# Designing a nanobody against a dinitrogenase cofactor biosynthesis protein

The target is the dinitrogenase iron-molybdenum cofactor biosynthesis protein from Bacillota, possibly a single domain of it.

Target sequence: MKIAIPVDENKAETSVCVSFGRAPYFMLYDTDNNQMDYIINTATEAQGGAGLKAAQLLVDNGADILLTVRCGQNAADVLKAANVKIYKTEYSGLNENLAAFWEGKLTLMTQFHAGFHGNQ

Starting nanobody, numbered sequentially along the chain: QVQLVESVGGLVQPGDSLRLSCAASGPTFSLLAMAWFRQVPGKEREFVSHILFFGNTKYADSVEGRFTISRDSAKRTVYLQMNTLAPEDTAAYYCAASSVLYNIQTSPSQYSSWGQGTLVTVSS

Computed backbone of the complex, before any changes:
Amino acid sequence: MKIAIPVDENKAETSVCVSFGRAPYFMLYDTDNNQMDYIINTATEAQGGAGLKAAQLLVDNGADILLTVRCGQNAADVLKAANVKIYKTEYSGLNENLAAFWEGKLTLMTQFHAGFHGNQ
Amino acid sequence: QVQLVESVGGLVQPGDSLRLSCAASGPTFSLLAMAWFRQVPGKEREFVSHILFFGNTKYADSVEGRFTISRDSAKRTVYLQMNTLAPEDTAAYYCAASSVLYNIQTSPSQYSSWGQGTLVTVSS
């Protein structure tokens, strides 16, 4: 399976980016072959709909799981239509959230904000 | 702080089986990759096997098909099942751990935490 996480930096020890749609990078980890790739998030240049464009980027790259601080309703609709499951992160660090996900300690996200503003 | 404690090894005969275990303490993100290495006196530590957090495994050519690495997450324990043991398997066996998942290789330098080692002797 492929796990996507919005991250602040394209390096192995980095923080989860609190902004899903405007994160500079997504880390994409393939558990089947132990392959990790960093995708430059092209949605960051959007005037609006960055979350929606970021969601489509993840779908196009074959993500199965998204770990994120928050996610907008429109982005979540795209991800759910593609069978991408969305979990809420509990830690600032990338590796801490990967460990928590594997331990079954992250919660499936059921509430999404109304739009793409990070203030909510 | 990560601590790794290997089970007691043993003296066995050629063709016998033996199972080693390694109990781990510390945060799970420091245990994302776990490995077994072995060392014969006068030689460098040799990679035996690793298991990555999501289940991927790798084996040295010399043990593939005879040894099996596994993990019990609930017990925070990694195992090495060693079948069809031969005198050339005689060594001190070490458990190791790393917080690195991707691009991890067979080098001891990629593992930051180590057990004390346990002796396995296969008599001739």

Every structure and binding effect described here is a computational prediction, not a measurement.

## 1. L32I

The starting nanobody has no reliable placement on the target, so its CDR1 residue Leu32 has no known partners. What happens when L32I moves the side chain's branch closer to the backbone?

Prediction: The design scores below the start, and Leu32 stays. The placement remains uncertain, so no contact explains the drop.

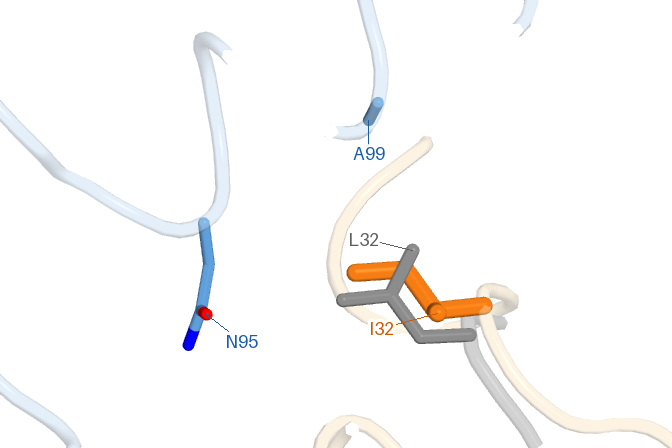
L32I near target Asn95 and Ala99, with the old side chain gray, the new one orange and target residues blue. Throughout, dashed lines are the polar contacts of just the one model drawn; some don't hold up in repeat predictions, and the text doesn't count them.

## 2. L52H

The binder's Leu52, in CDR2, also has no contacts that can be trusted. How does L52H, which brings in a polar ring, compare?

Prediction: It ranks lower than the start and is set aside. Histidine may be too polar here, but with the complex still unsettled, that is a guess.

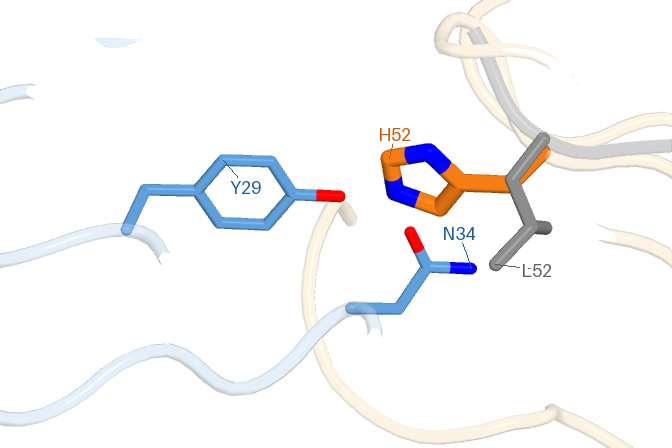
L52H beside target Tyr29 and Asn34.

## 3. F54S

F54S trades a large aromatic side chain in CDR2, whose partners are so far unknown, for a small hydroxyl-bearing one. What follows?

Prediction: The start stays ahead, with this design scoring below it. No dependable binding mode emerges, though serine plausibly offers too little nonpolar surface to bury.

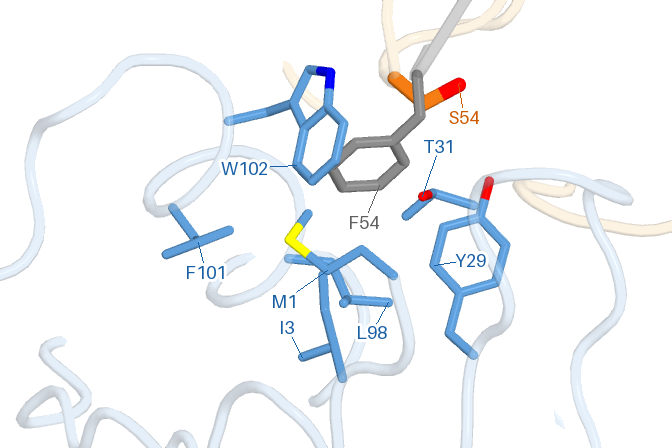
F54S among target residues including Ile3, Tyr29, Phe101 and Trp102.

## 4. S98T

The binder's Ser98 lies early in CDR3, with no established contacts. What does the extra methyl group of S98T do?

Prediction: The design ranks lower, so serine is retained. How the two proteins meet is still unclear, leaving the cause open.

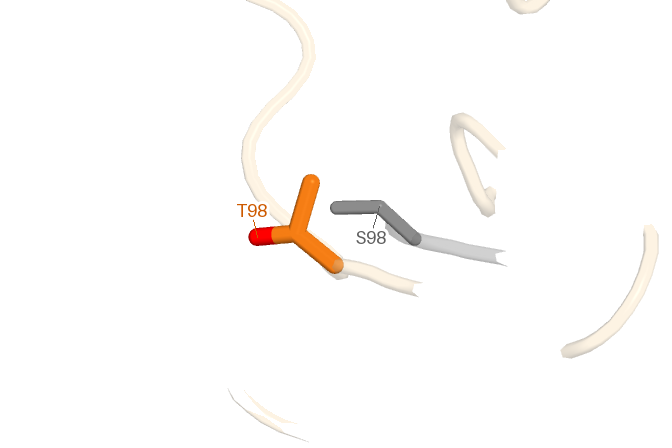
S98T, with no target residue close enough to be drawn.

## 5. Q105L

Further along CDR3, Gln105 likewise has no assignable partners. How does the nanobody fare when Q105L replaces its polar amide with a hydrocarbon side chain?

Prediction: It scores far above the start and becomes the best design so far, now with a credible placement on the target. Leu105 itself makes no lasting contact with the target. The effect is probably indirect, perhaps through the way CDR3 folds against the nanobody's body.

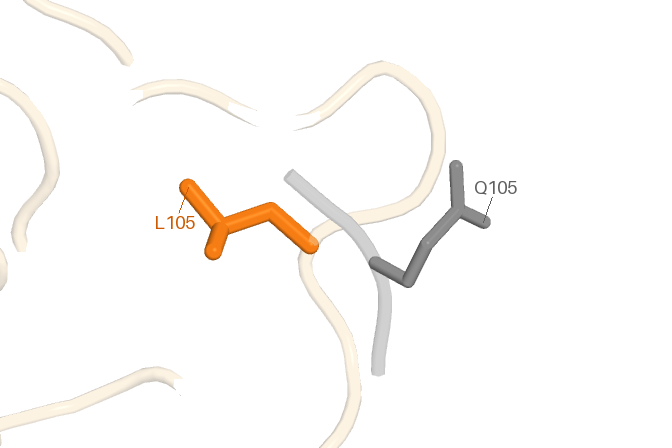
Q105L, with the old binder laid onto the new pose and no target residue near enough to show.

## 6. F53A

With Q105L in place, Phe53 in CDR2 rests against target Trp102 and hydrogen-bonds to it through the binder's backbone. What if F53A cuts the side chain to a methyl group?

Prediction: This design ranks far lower than the best design so far and is dropped. The complex loses its well-defined arrangement. Alanine still has the backbone atoms for the hydrogen bond, which suggests that some nonpolar bulk is needed to seat the loop against the tryptophan.

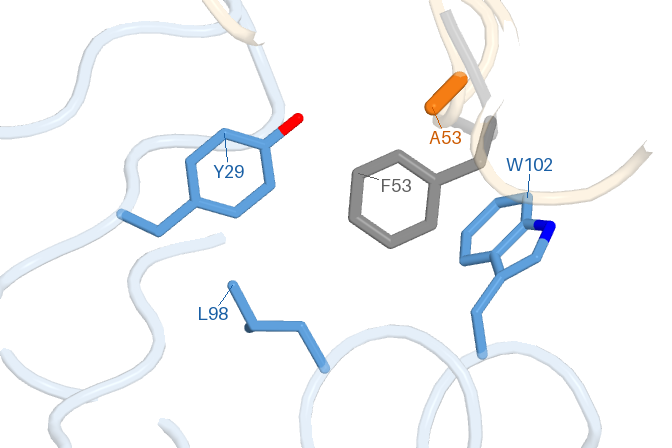
F53A near target Tyr29, Leu98 and Trp102.

## 7. L31I

The binder's Leu31, in CDR1, has no consistent contact with the target. Does reshaping it with L31I matter?

Prediction: The design scores above the best design so far, and Ile31 is carried forward alongside Leu105. Isoleucine also stays off the target, but the binder's framework residue Arg71 now lies against target Trp102. A small shift in the loops or the docking angle may be responsible.

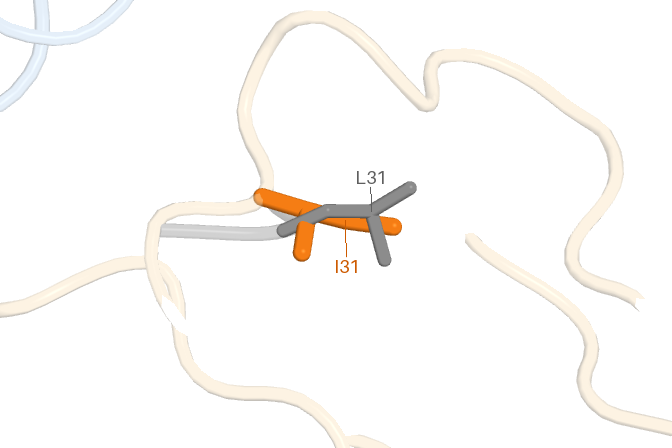
L31I, with no target residue within drawing range.

## 8. N56Q

Asn56 in CDR2 hydrogen-bonds to the backbone of target Asp32 and leans on target Asn33. What comes of N56Q, which keeps the amide but adds one carbon to its reach?

Prediction: The design falls far below the best design so far, so Asn56 remains. Glutamine hydrogen-bonds to target Tyr29 and the backbone of target Thr31, giving up both original contacts. This target loop seems to suit the shorter amide, and new hydrogen bonds do not make up for the poorer fit.

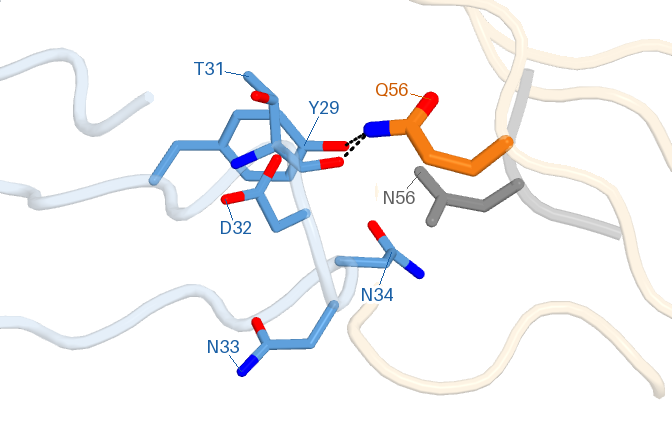
N56Q beside target Tyr29, Thr31, Asp32, Asn33 and Asn34.

## 9. F53Y

The binder's Phe53 still meets target Trp102 through both packing and a backbone hydrogen bond. How does adding a ring hydroxyl with F53Y play out?

Prediction: It ranks lower and is not kept. Tyr53 stays against Trp102 and hydrogen-bonds to that residue's backbone. However, the binder's Phe54 loses target Ile3 and Phe101, and its Arg71 loses Trp102. Accommodating the hydroxyl may pull CDR2 away from this hydrophobic patch.

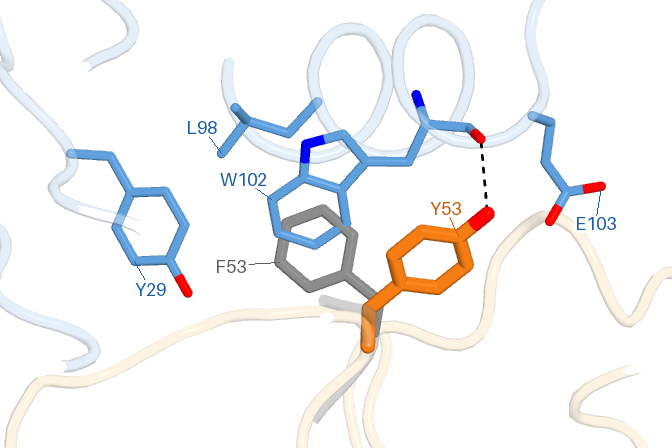
F53Y near target Tyr29, Leu98, Trp102 and Glu103.

## 10. S99T

Ser99 in CDR3 only grazes target Asn95. What is the effect of S99T, which adds a methyl group next to the hydroxyl?

Prediction: Scoring above the best design so far, this design takes its place and carries Q105L+L31I+S99T. Thr99 is still only in marginal contact with Asn95, but the binder's Phe29, in CDR1, now settles against target Tyr91, Ala99 and Ala100. The branched threonine may adjust the neighbouring loops enough to allow that packing.

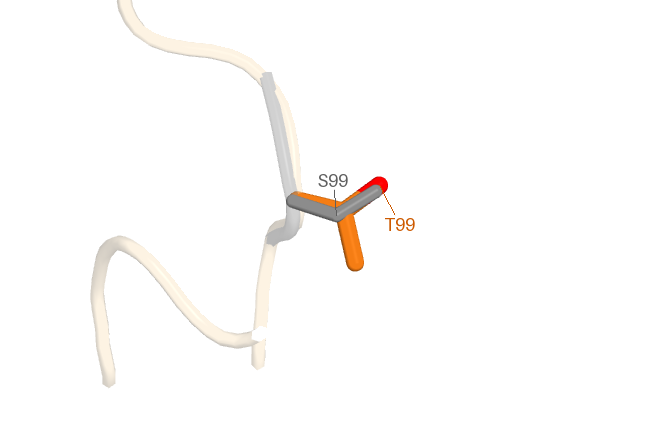
S99T, with no target residue close enough to appear.

## 11. F53M

In the best design so far, the binder's Phe53 touches target Tyr29, Leu98 and Trp102, with a backbone hydrogen bond to the last. Where does F53M, with its flexible nonpolar side chain, land?

Prediction: It ranks about level, and Phe53 stays for the next design. Met53 keeps the packing with Leu98 and Trp102 but loses Tyr29 and the hydrogen bond. The binder's Phe29 also leaves target Tyr91, Ala99 and Ala100. An aromatic ring appears dispensable at position 53, though the contacts do not show why these losses cost so little.

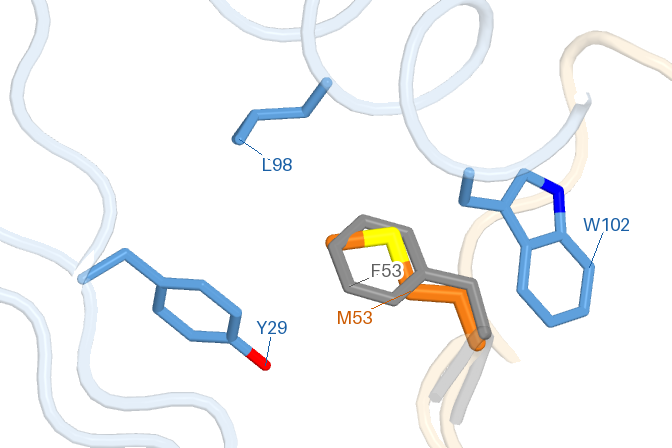
F53M among target Tyr29, Leu98 and Trp102.

## 12. F53Y

With Thr99 present, the binder's Phe53 reaches target Tyr29 and Leu98 as well as Trp102. How does F53Y fare in this setting?

Prediction: Tyrosine again scores below phenylalanine and is discarded. It touches target Trp102 and Glu103 and hydrogen-bonds to the glutamate, but loses Tyr29, Leu98 and the backbone bond to Trp102. The hydroxyl seems to draw the ring toward a polar partner at the expense of hydrophobic packing.

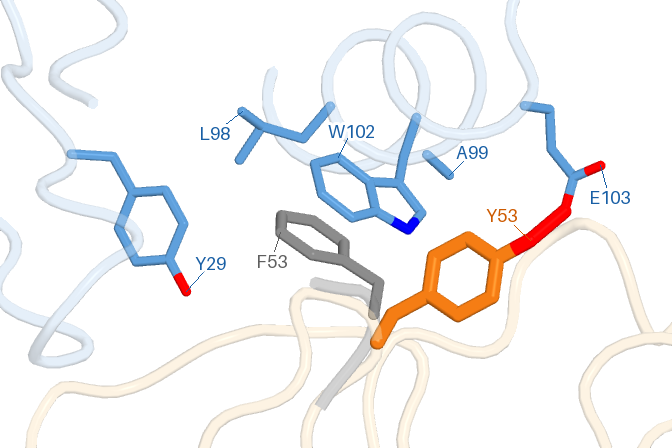
F53Y with target Tyr29, Leu98, Ala99, Trp102 and Glu103.

## 13. V100N

Val100 in CDR3 nestles against target Ala12, Glu13 and Asn95. Two of those are polar, so what does the amide introduced by V100N do?

Prediction: The design ranks far lower, and valine stays. Asn100 hydrogen-bonds to Glu13 and Asn95 and still touches Glu13, but it no longer packs against Ala12 or Asn95. The binder's Leu101 also loses its backbone hydrogen bond to Asn95. The new bonds probably do little more than replace bonds to water, while the snug fit of valine is lost.

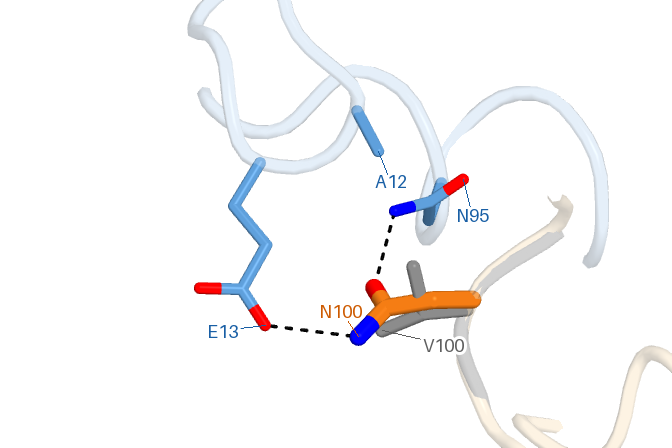
V100N beside target Ala12, Glu13 and Asn95.

## 14. N103S

Asn103 in CDR3 lies along a target strand. Its backbone hydrogen-bonds to target Asn34, and it both touches target Met36 and hydrogen-bonds to that residue's backbone. What changes when N103S shortens it?

Prediction: The result scores below the best design so far, which keeps Asn103. Serine preserves both hydrogen bonds but not the packing against Met36, and the binder's Phe29 slips off target Ala100. Asparagine's size therefore seems to count along with its hydrogen bonding.

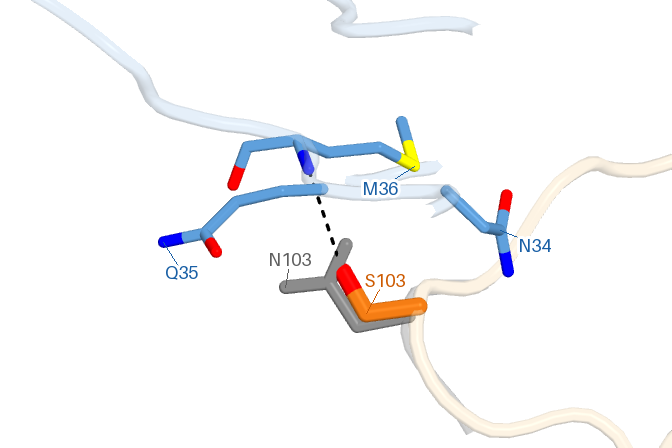
N103S alongside target Asn34, Gln35 and Met36.

## 15. F53V

The binder's Phe53 spans target Tyr29, Leu98 and Trp102 and makes its backbone hydrogen bond to Trp102. How does the compact, branched side chain of F53V compare?

Prediction: The design ranks higher and becomes the best design so far. Val53 keeps only the packing and backbone bond with Trp102. Nearby, the binder's Asn56 gains contact with target Asn34 and gives up a hydrogen bond it had been making to the backbone of target Thr31. Valine may supply the nonpolar bulk that alanine lacks while letting CDR2 settle more comfortably than longer side chains do.

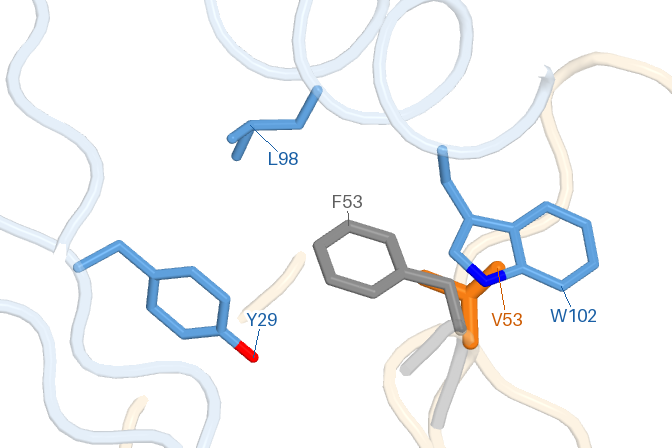
F53V near target Tyr29, Leu98 and Trp102.

## What does this target want from a binder?

The best design overall carries L31I+F53V+S99T+Q105L. It scores far above the start and has a confidently predicted interface.

Final nanobody: QVQLVESVGGLVQPGDSLRLSCAASGPTFSILAMAWFRQVPGKEREFVSHILVFGNTKYADSVEGRFTISRDSAKRTVYLQMNTLAPEDTAAYYCAASTVLYNILTSPSQYSSWGQGTLVTVSS

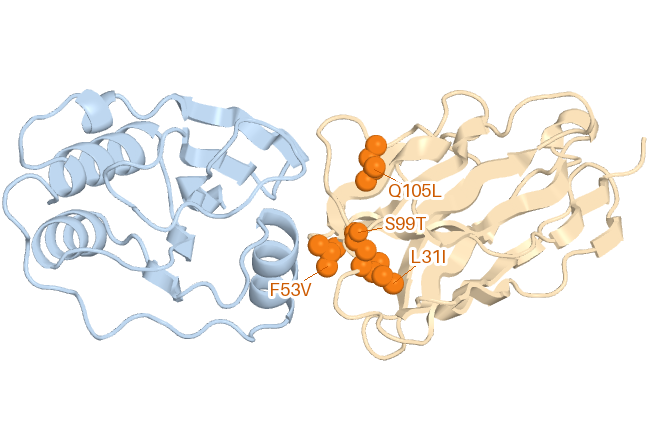
The whole final complex, with the target pale blue, the binder pale orange and the side chains that differ from the start as orange spheres.

In CDR2, the predictions favor nonpolar side chains around target Trp102. The binder's Phe54 covers target Ile3, Tyr29, Thr31, Phe101 and Trp102. At binder position 53, valine does best, with phenylalanine and methionine about equal to each other. The binder's Leu52 rests on target Asn34, while the short amide of its Asn56 bonds to the backbone of target Asp32.

In CDR3, they favor close packing supported by backbone hydrogen bonds. The binder's Val100 fits against target Ala12, Glu13 and Asn95, and its Leu101 covers target Tyr29 and Met36 while bonding to Asn95. Its Tyr102 touches target Ala12 and bonds to target Asn34, and its Asn103 both packs against and bonds to Met36.

In CDR1, the binder's Leu32 lies on the target helix at Asn95, Leu98 and Ala99, and its Phe29 meets target Tyr91. Framework Arg76 adds a salt bridge to target Glu103, though no mutation tests it. The predictions also favor binder Ile31, Thr99 and Leu105, which make little or no target contact and presumably help shape the loops.

They disfavor alanine or tyrosine at binder position 53, a longer amide at 56 and a shorter side chain at 103. Above all, they caution against trading a close nonpolar fit for extra hydrogen bonds, as at binder positions 53 and 100.